# Designing a minibinder for a Haloarcula PIN domain protein

The target, a PIN domain-containing protein from Haloarcula: MTKYVVGSMGYLRYLVDSLPEEASTIFDRAEAGLDVLYAPDVVVGETLYEVAFGGEVAGVALQGNPNDVYRRTVTNGPIDVVALDEHAMAIYASLAEFYEAELHDGLIHAAHRTLDTEAVISNDSHLRQNGVELVWD

The starting 88-residue minibinder: MTLERLRAVAEEALADRGVRPESIEAVEPASPRHVAAFEARRGRTRYRVYLRLGRESDGVAVLRVEIEELEGDEVVRRYAGLYTLPLP

The target's site combines helical residues, including Y14, D28, E31, R71 and R72, with a strand at V60 to L62 and loop residues such as D17 and Q63. All structures and outcomes here are computed, not measured. Each round edits the current lead and is compared with it.

## Round 1

What does Y79F do in the binder's fifth strand?

Prediction: binding is greatly reduced. Y79 rests against target A61 and Q63, but the variant finds no reliable pose. Only a hydroxyl is removed, and the contacts do not explain the loss.

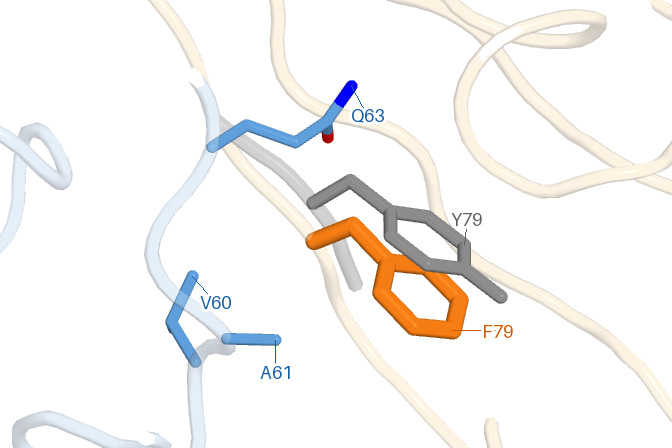
Y79F beside target V60, A61 and Q63, with the old side chain gray, the new one orange and the target blue. Each close-up shows one of several predicted models, with close polar atoms joined by dashes; the text counts only contacts that most of the models share.

## Round 2

How do R52E and R55G fare together in the third strand?

Prediction: the pair comes out far behind, with no dependable pose. Binder R52 forms salt bridges with target D17 and D28, which glutamate would probably repel. Glycine also removes R55's packing against target E31, N76 and G77. Either edit could be responsible.

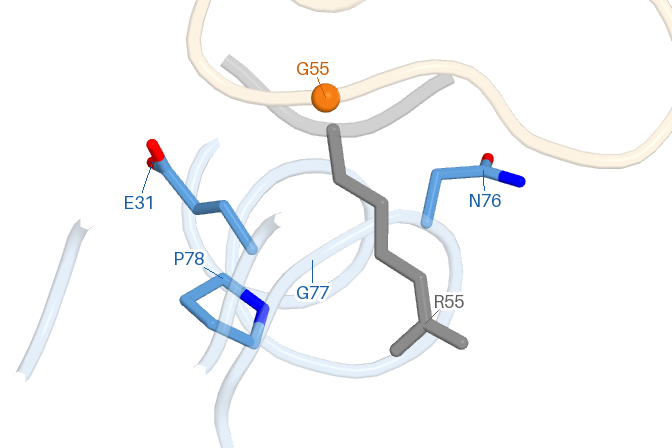
R55G, overlaid on the earlier pose, near target E31, N76, G77 and P78.

## Round 3

What about R55K?

Prediction: binding is improved, and R55K is carried forward. Like arginine, lysine lies against target E31, N76 and G77 and hydrogen-bonds to the G77 backbone. Its positive charge suits E31, but the matching contacts leave the gain unexplained.

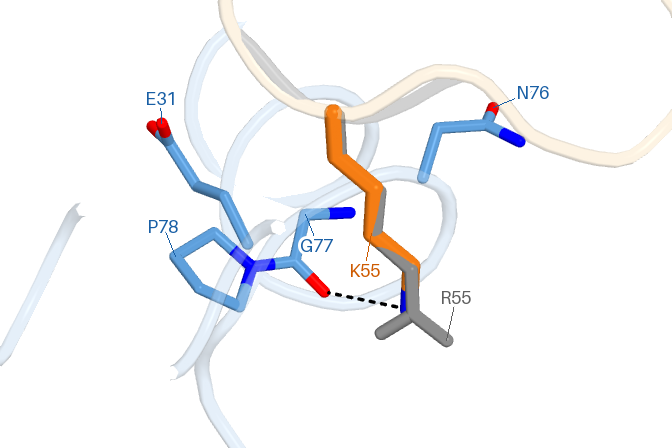
R55K beside target E31, N76, G77 and P78.

## Round 4

What follows from G54S, one position earlier?

Prediction: binding drops sharply, and the pose becomes uncertain. Binder G54 only grazes target E31, so no lost contact accounts for this.

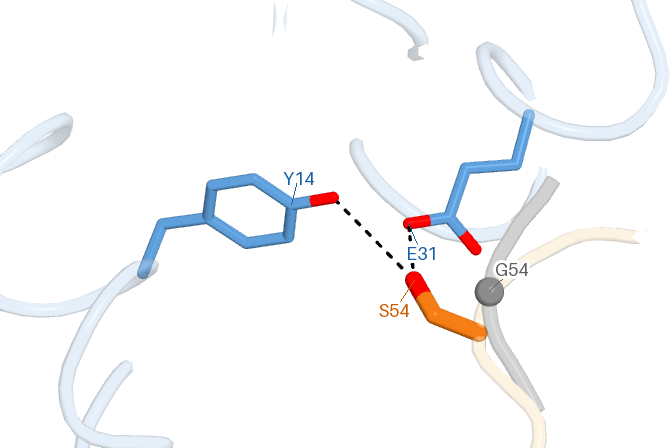
G54S beside target Y14 and E31.

## Round 5

How does R17N, in the first helix, combine with R52T?

Prediction: the variant falls far behind and has no convincing pose. In the lead, R17 hydrogen-bonds to target Q63, while R52 pairs with target D17 and D28 and bonds to S24. Shorter, neutral residues may miss these partners, though the two effects cannot be separated.

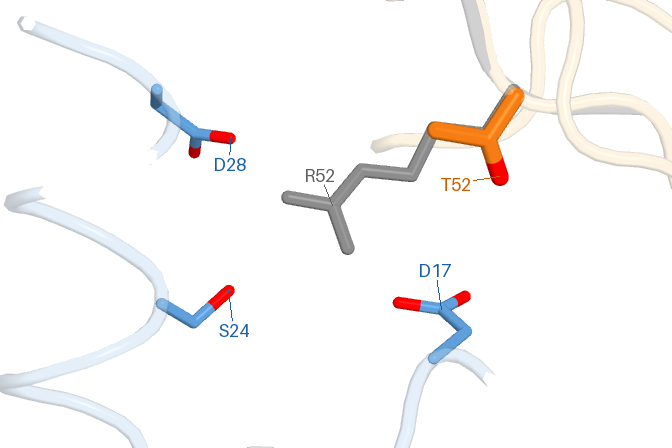
R52T, overlaid on the earlier pose, near target D17, S24 and D28.

## Round 6

What does L82N do in the fifth strand?

Prediction: binding is much reduced, with no trustworthy pose. Binder L82 packs against target R72 and makes a backbone hydrogen bond to it. Polar asparagine may be a poorer partner for arginine's hydrocarbon stem.

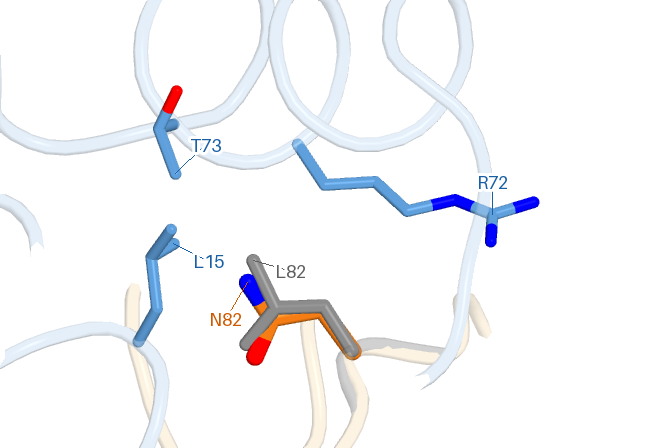
L82N, overlaid on the earlier pose, near target L15, R72 and T73.

## Round 7

What does Y79F do on a lead carrying K55?

Prediction: binding is essentially unchanged, and the lead stays. Phenylalanine sits against target A61 and Q63 just as tyrosine does. The hydroxyl looks dispensable here, so round 1 offers no general rule.

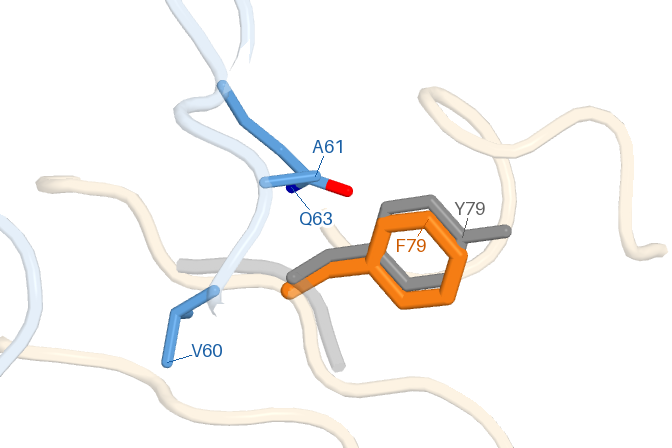
Y79F beside target V60, A61 and Q63.

## Round 8

How does T84D fare, further along that strand?

Prediction: it comes out ahead and joins the lead. Threonine only packs against target R72, whereas aspartate adds salt bridges to R71 and R72. That pairing may contribute, although other contacts shift too: binder R33 loses target S24 and D28, and binder S57 loses its bond to N76.

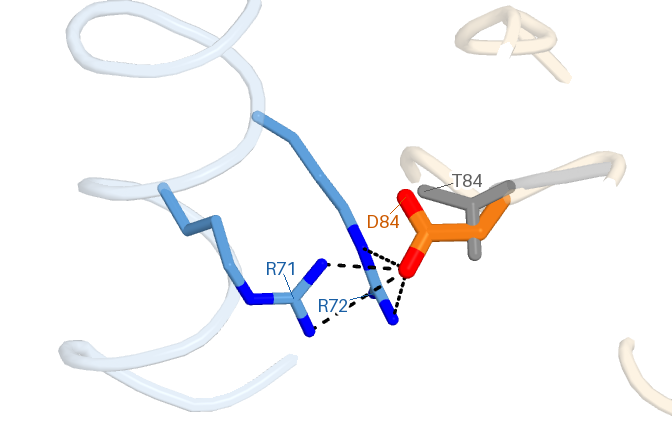
T84D beside target R71 and R72.

## Round 9

What happens with E66V, in the fourth strand, plus Y79N?

Prediction: binding is improved, and both edits are kept. Binder E66 puts a negative charge near target D17; valine packs there instead, plausibly relieving repulsion. N79 gives up target A61 but gains a hydrogen bond to Q63. Binder A13 replaces R17 as another partner of Q63, and R33 regains D28. Neither edit can claim the gain alone.

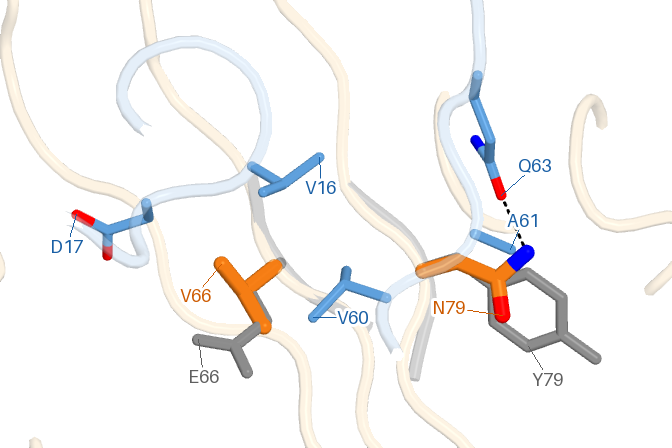
Y79N and E66V beside target V16, D17, V60, A61 and Q63.

## Round 10

What does R64E do in the fourth strand?

Prediction: a large reduction in binding, with no settled pose. Binder R64 leans on target Y14 and forms salt bridges with D17, D28 and E31. Glutamate probably turns those attractions into repulsion.

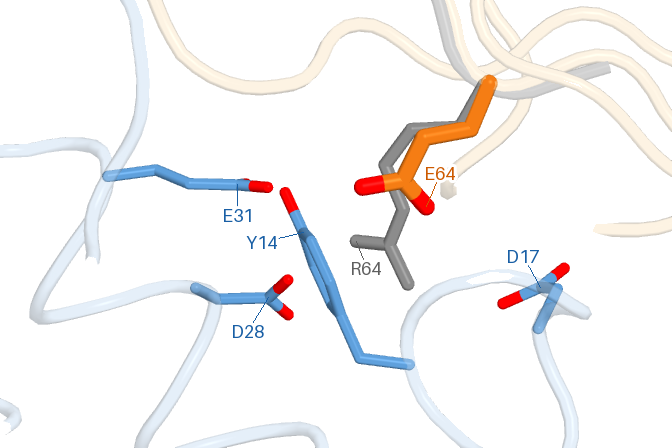
R64E, overlaid on the earlier pose, near target Y14, D17, D28 and E31.

## Round 11

How do K55G and G81F fare together?

Prediction: they come out far behind. G55 loses lysine's packing and hydrogen bond, leaving only faint contact with target E31, N76 and G77. F81 presses against target Q63, which glycine hardly reaches, and Q63 loses its bonds to binder A13 and N79. Both changes may cost something.

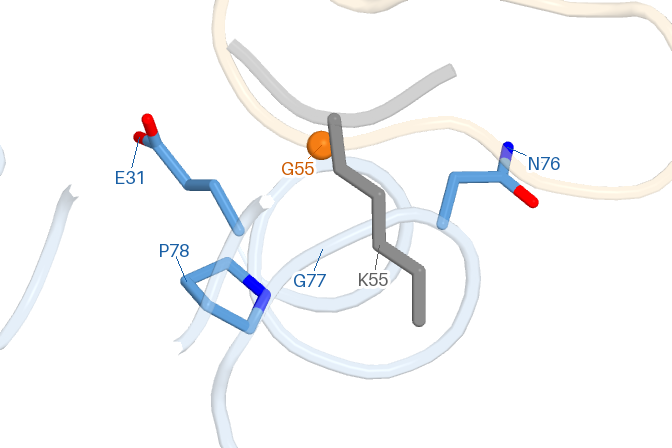
K55G beside target E31, N76, G77 and P78.

## Round 12

What about R78F in the fifth strand?

Prediction: binding is greatly reduced, and no reliable pose emerges. Binder R78 lies against target V60 and pairs backbone to backbone with A61. Phenylalanine could in principle do both, so the contacts leave the reason open.

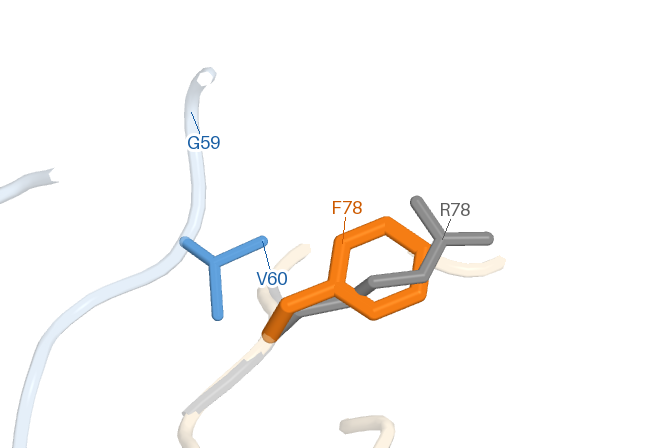
R78F, overlaid on the earlier pose, near target G59 and V60.

## Round 13

What if R64V accompanies R78F?

Prediction: this pair also lands far behind, without a dependable pose. Valine cannot make R64's salt bridges to the target's acids. Since R78F alone causes a large drop, valine's own cost is unknown.

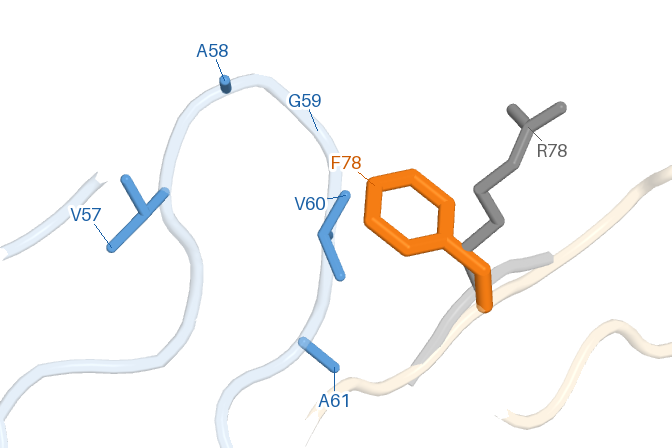
R78F, overlaid on the earlier pose, near target V57 through A61.

## Round 14

How does R52D combine with R78L?

Prediction: binding falls steeply, and the pose is uncertain. Aspartate would face target D17 and D28 with like charge, while leucine replaces the arginine lying against target V60. Repulsion is plausible, but neither edit is isolated.

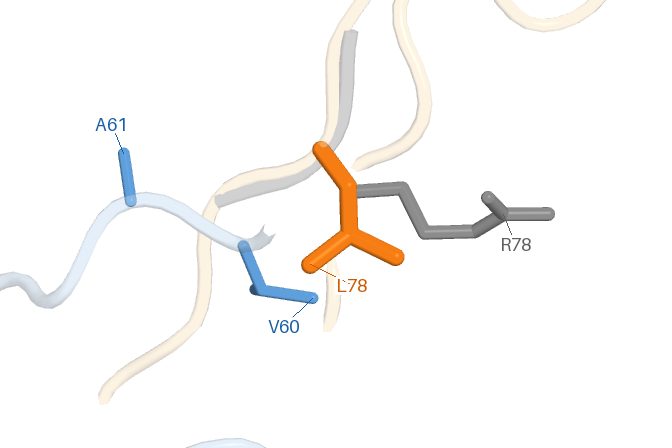
R78L, overlaid on the earlier pose, near target V60 and A61.

## Round 15

What do G54S and Y83F do together?

Prediction: binding is about the same, so neither is kept. S54 gains hydrogen bonds to target Y14 and E31, while F83 loses tyrosine's bond to Q63 and binder K55 loses some packing. Gains and losses may cancel. Serine's effect evidently differs from round 4, perhaps because the surrounding sequence differs.

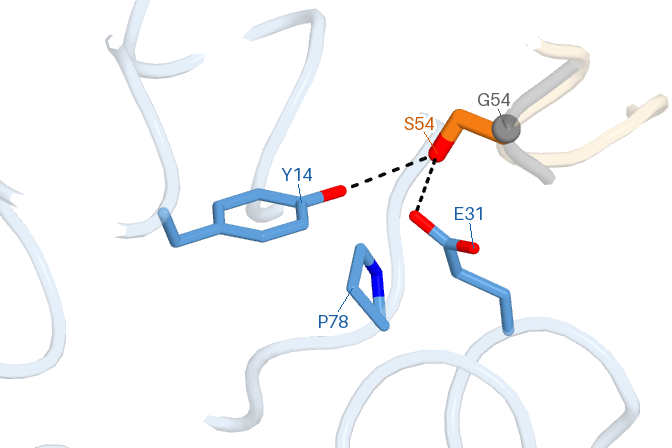
G54S beside target Y14, E31 and P78.

## Round 16

What does D84I do?

Prediction: it comes out roughly level, and D84 stays. Isoleucine gives up the salt bridges to target R71 and R72 but still packs against R72, while binder S57, V60 and V62 gain contacts with target N76. Negative charge therefore seems optional here.

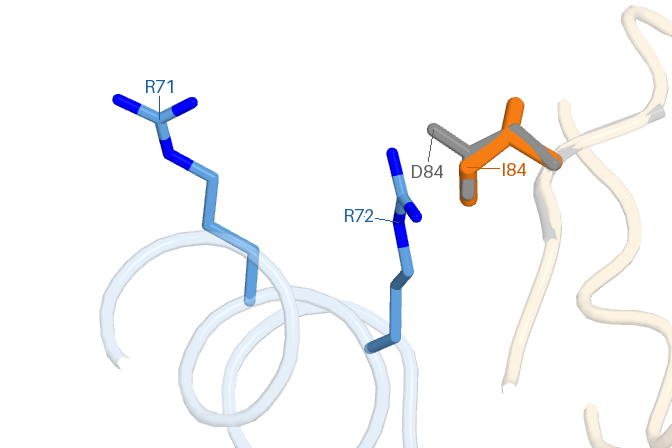
D84I beside target R71 and R72.

## Round 17

How does G81M fare?

Prediction: binding is reduced. Methionine packs against target Q63, but binder A13 loses its bond to Q63, and R64 and V66 lose contacts with target D28 and D17, respectively. As with G81F, added bulk may disturb the surrounding fit.

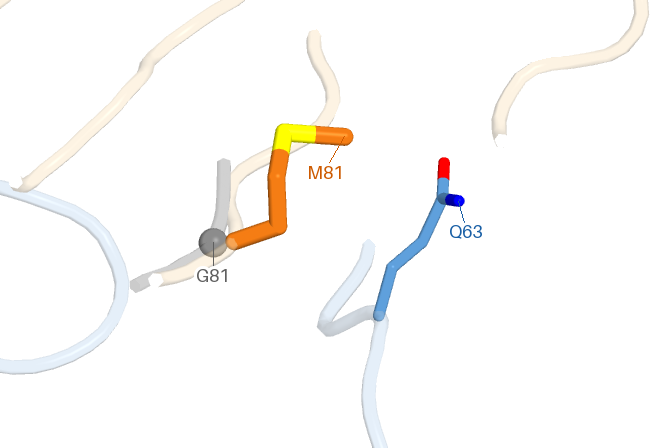
G81M beside target Q63.

## What this target wants

The best design is the lead from round 9, carrying R55K, E66V, Y79N and T84D. It comes out far ahead of the start in the prediction, with a confidently modelled interface.

Its sequence: MTLERLRAVAEEALADRGVRPESIEAVEPASPRHVAAFEARRGRTRYRVYLRLGKESDGVAVLRVVIEELEGDEVVRRNAGLYDLPLP

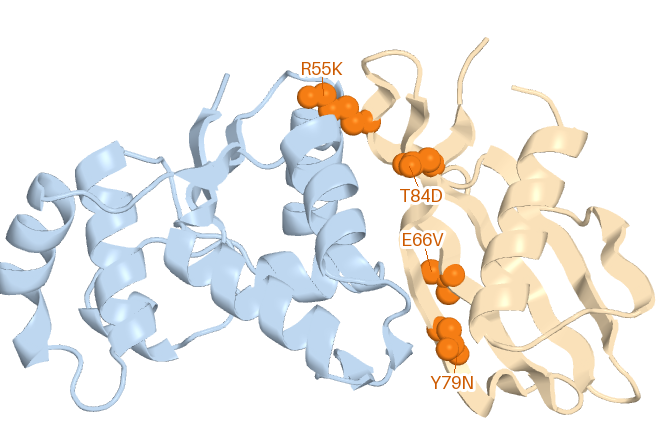
The final complex, with the target pale blue, the binder pale orange and the side chains that differ from the start as orange spheres.

The predictions favor positive charge facing the target's acidic patch. Binder R64 reaches D17, D28 and E31, supported by R52 and R33, although R52 is never changed alone and R33 is untested. Lysine is preferred at binder position 55, and neutral valine at 66 accompanies a gain.

They also favor a binder strand running along target A61 and Q63, held by backbone bonds from R78 and A80. On that strand, the preferred residues are arginine at 78, asparagine at 79 (tested only with V66), glycine at 81 and leucine at 82. Beside target R72, either aspartate or isoleucine serves at binder position 84.

The predictions argue against acids at binder positions 52 and 64, glycine at 55 (tested only in pairs), phenylalanine at 78, bulk at 81 and asparagine at 82. Y79F and G54S give mixed results, so each needs judging in the design that carries it.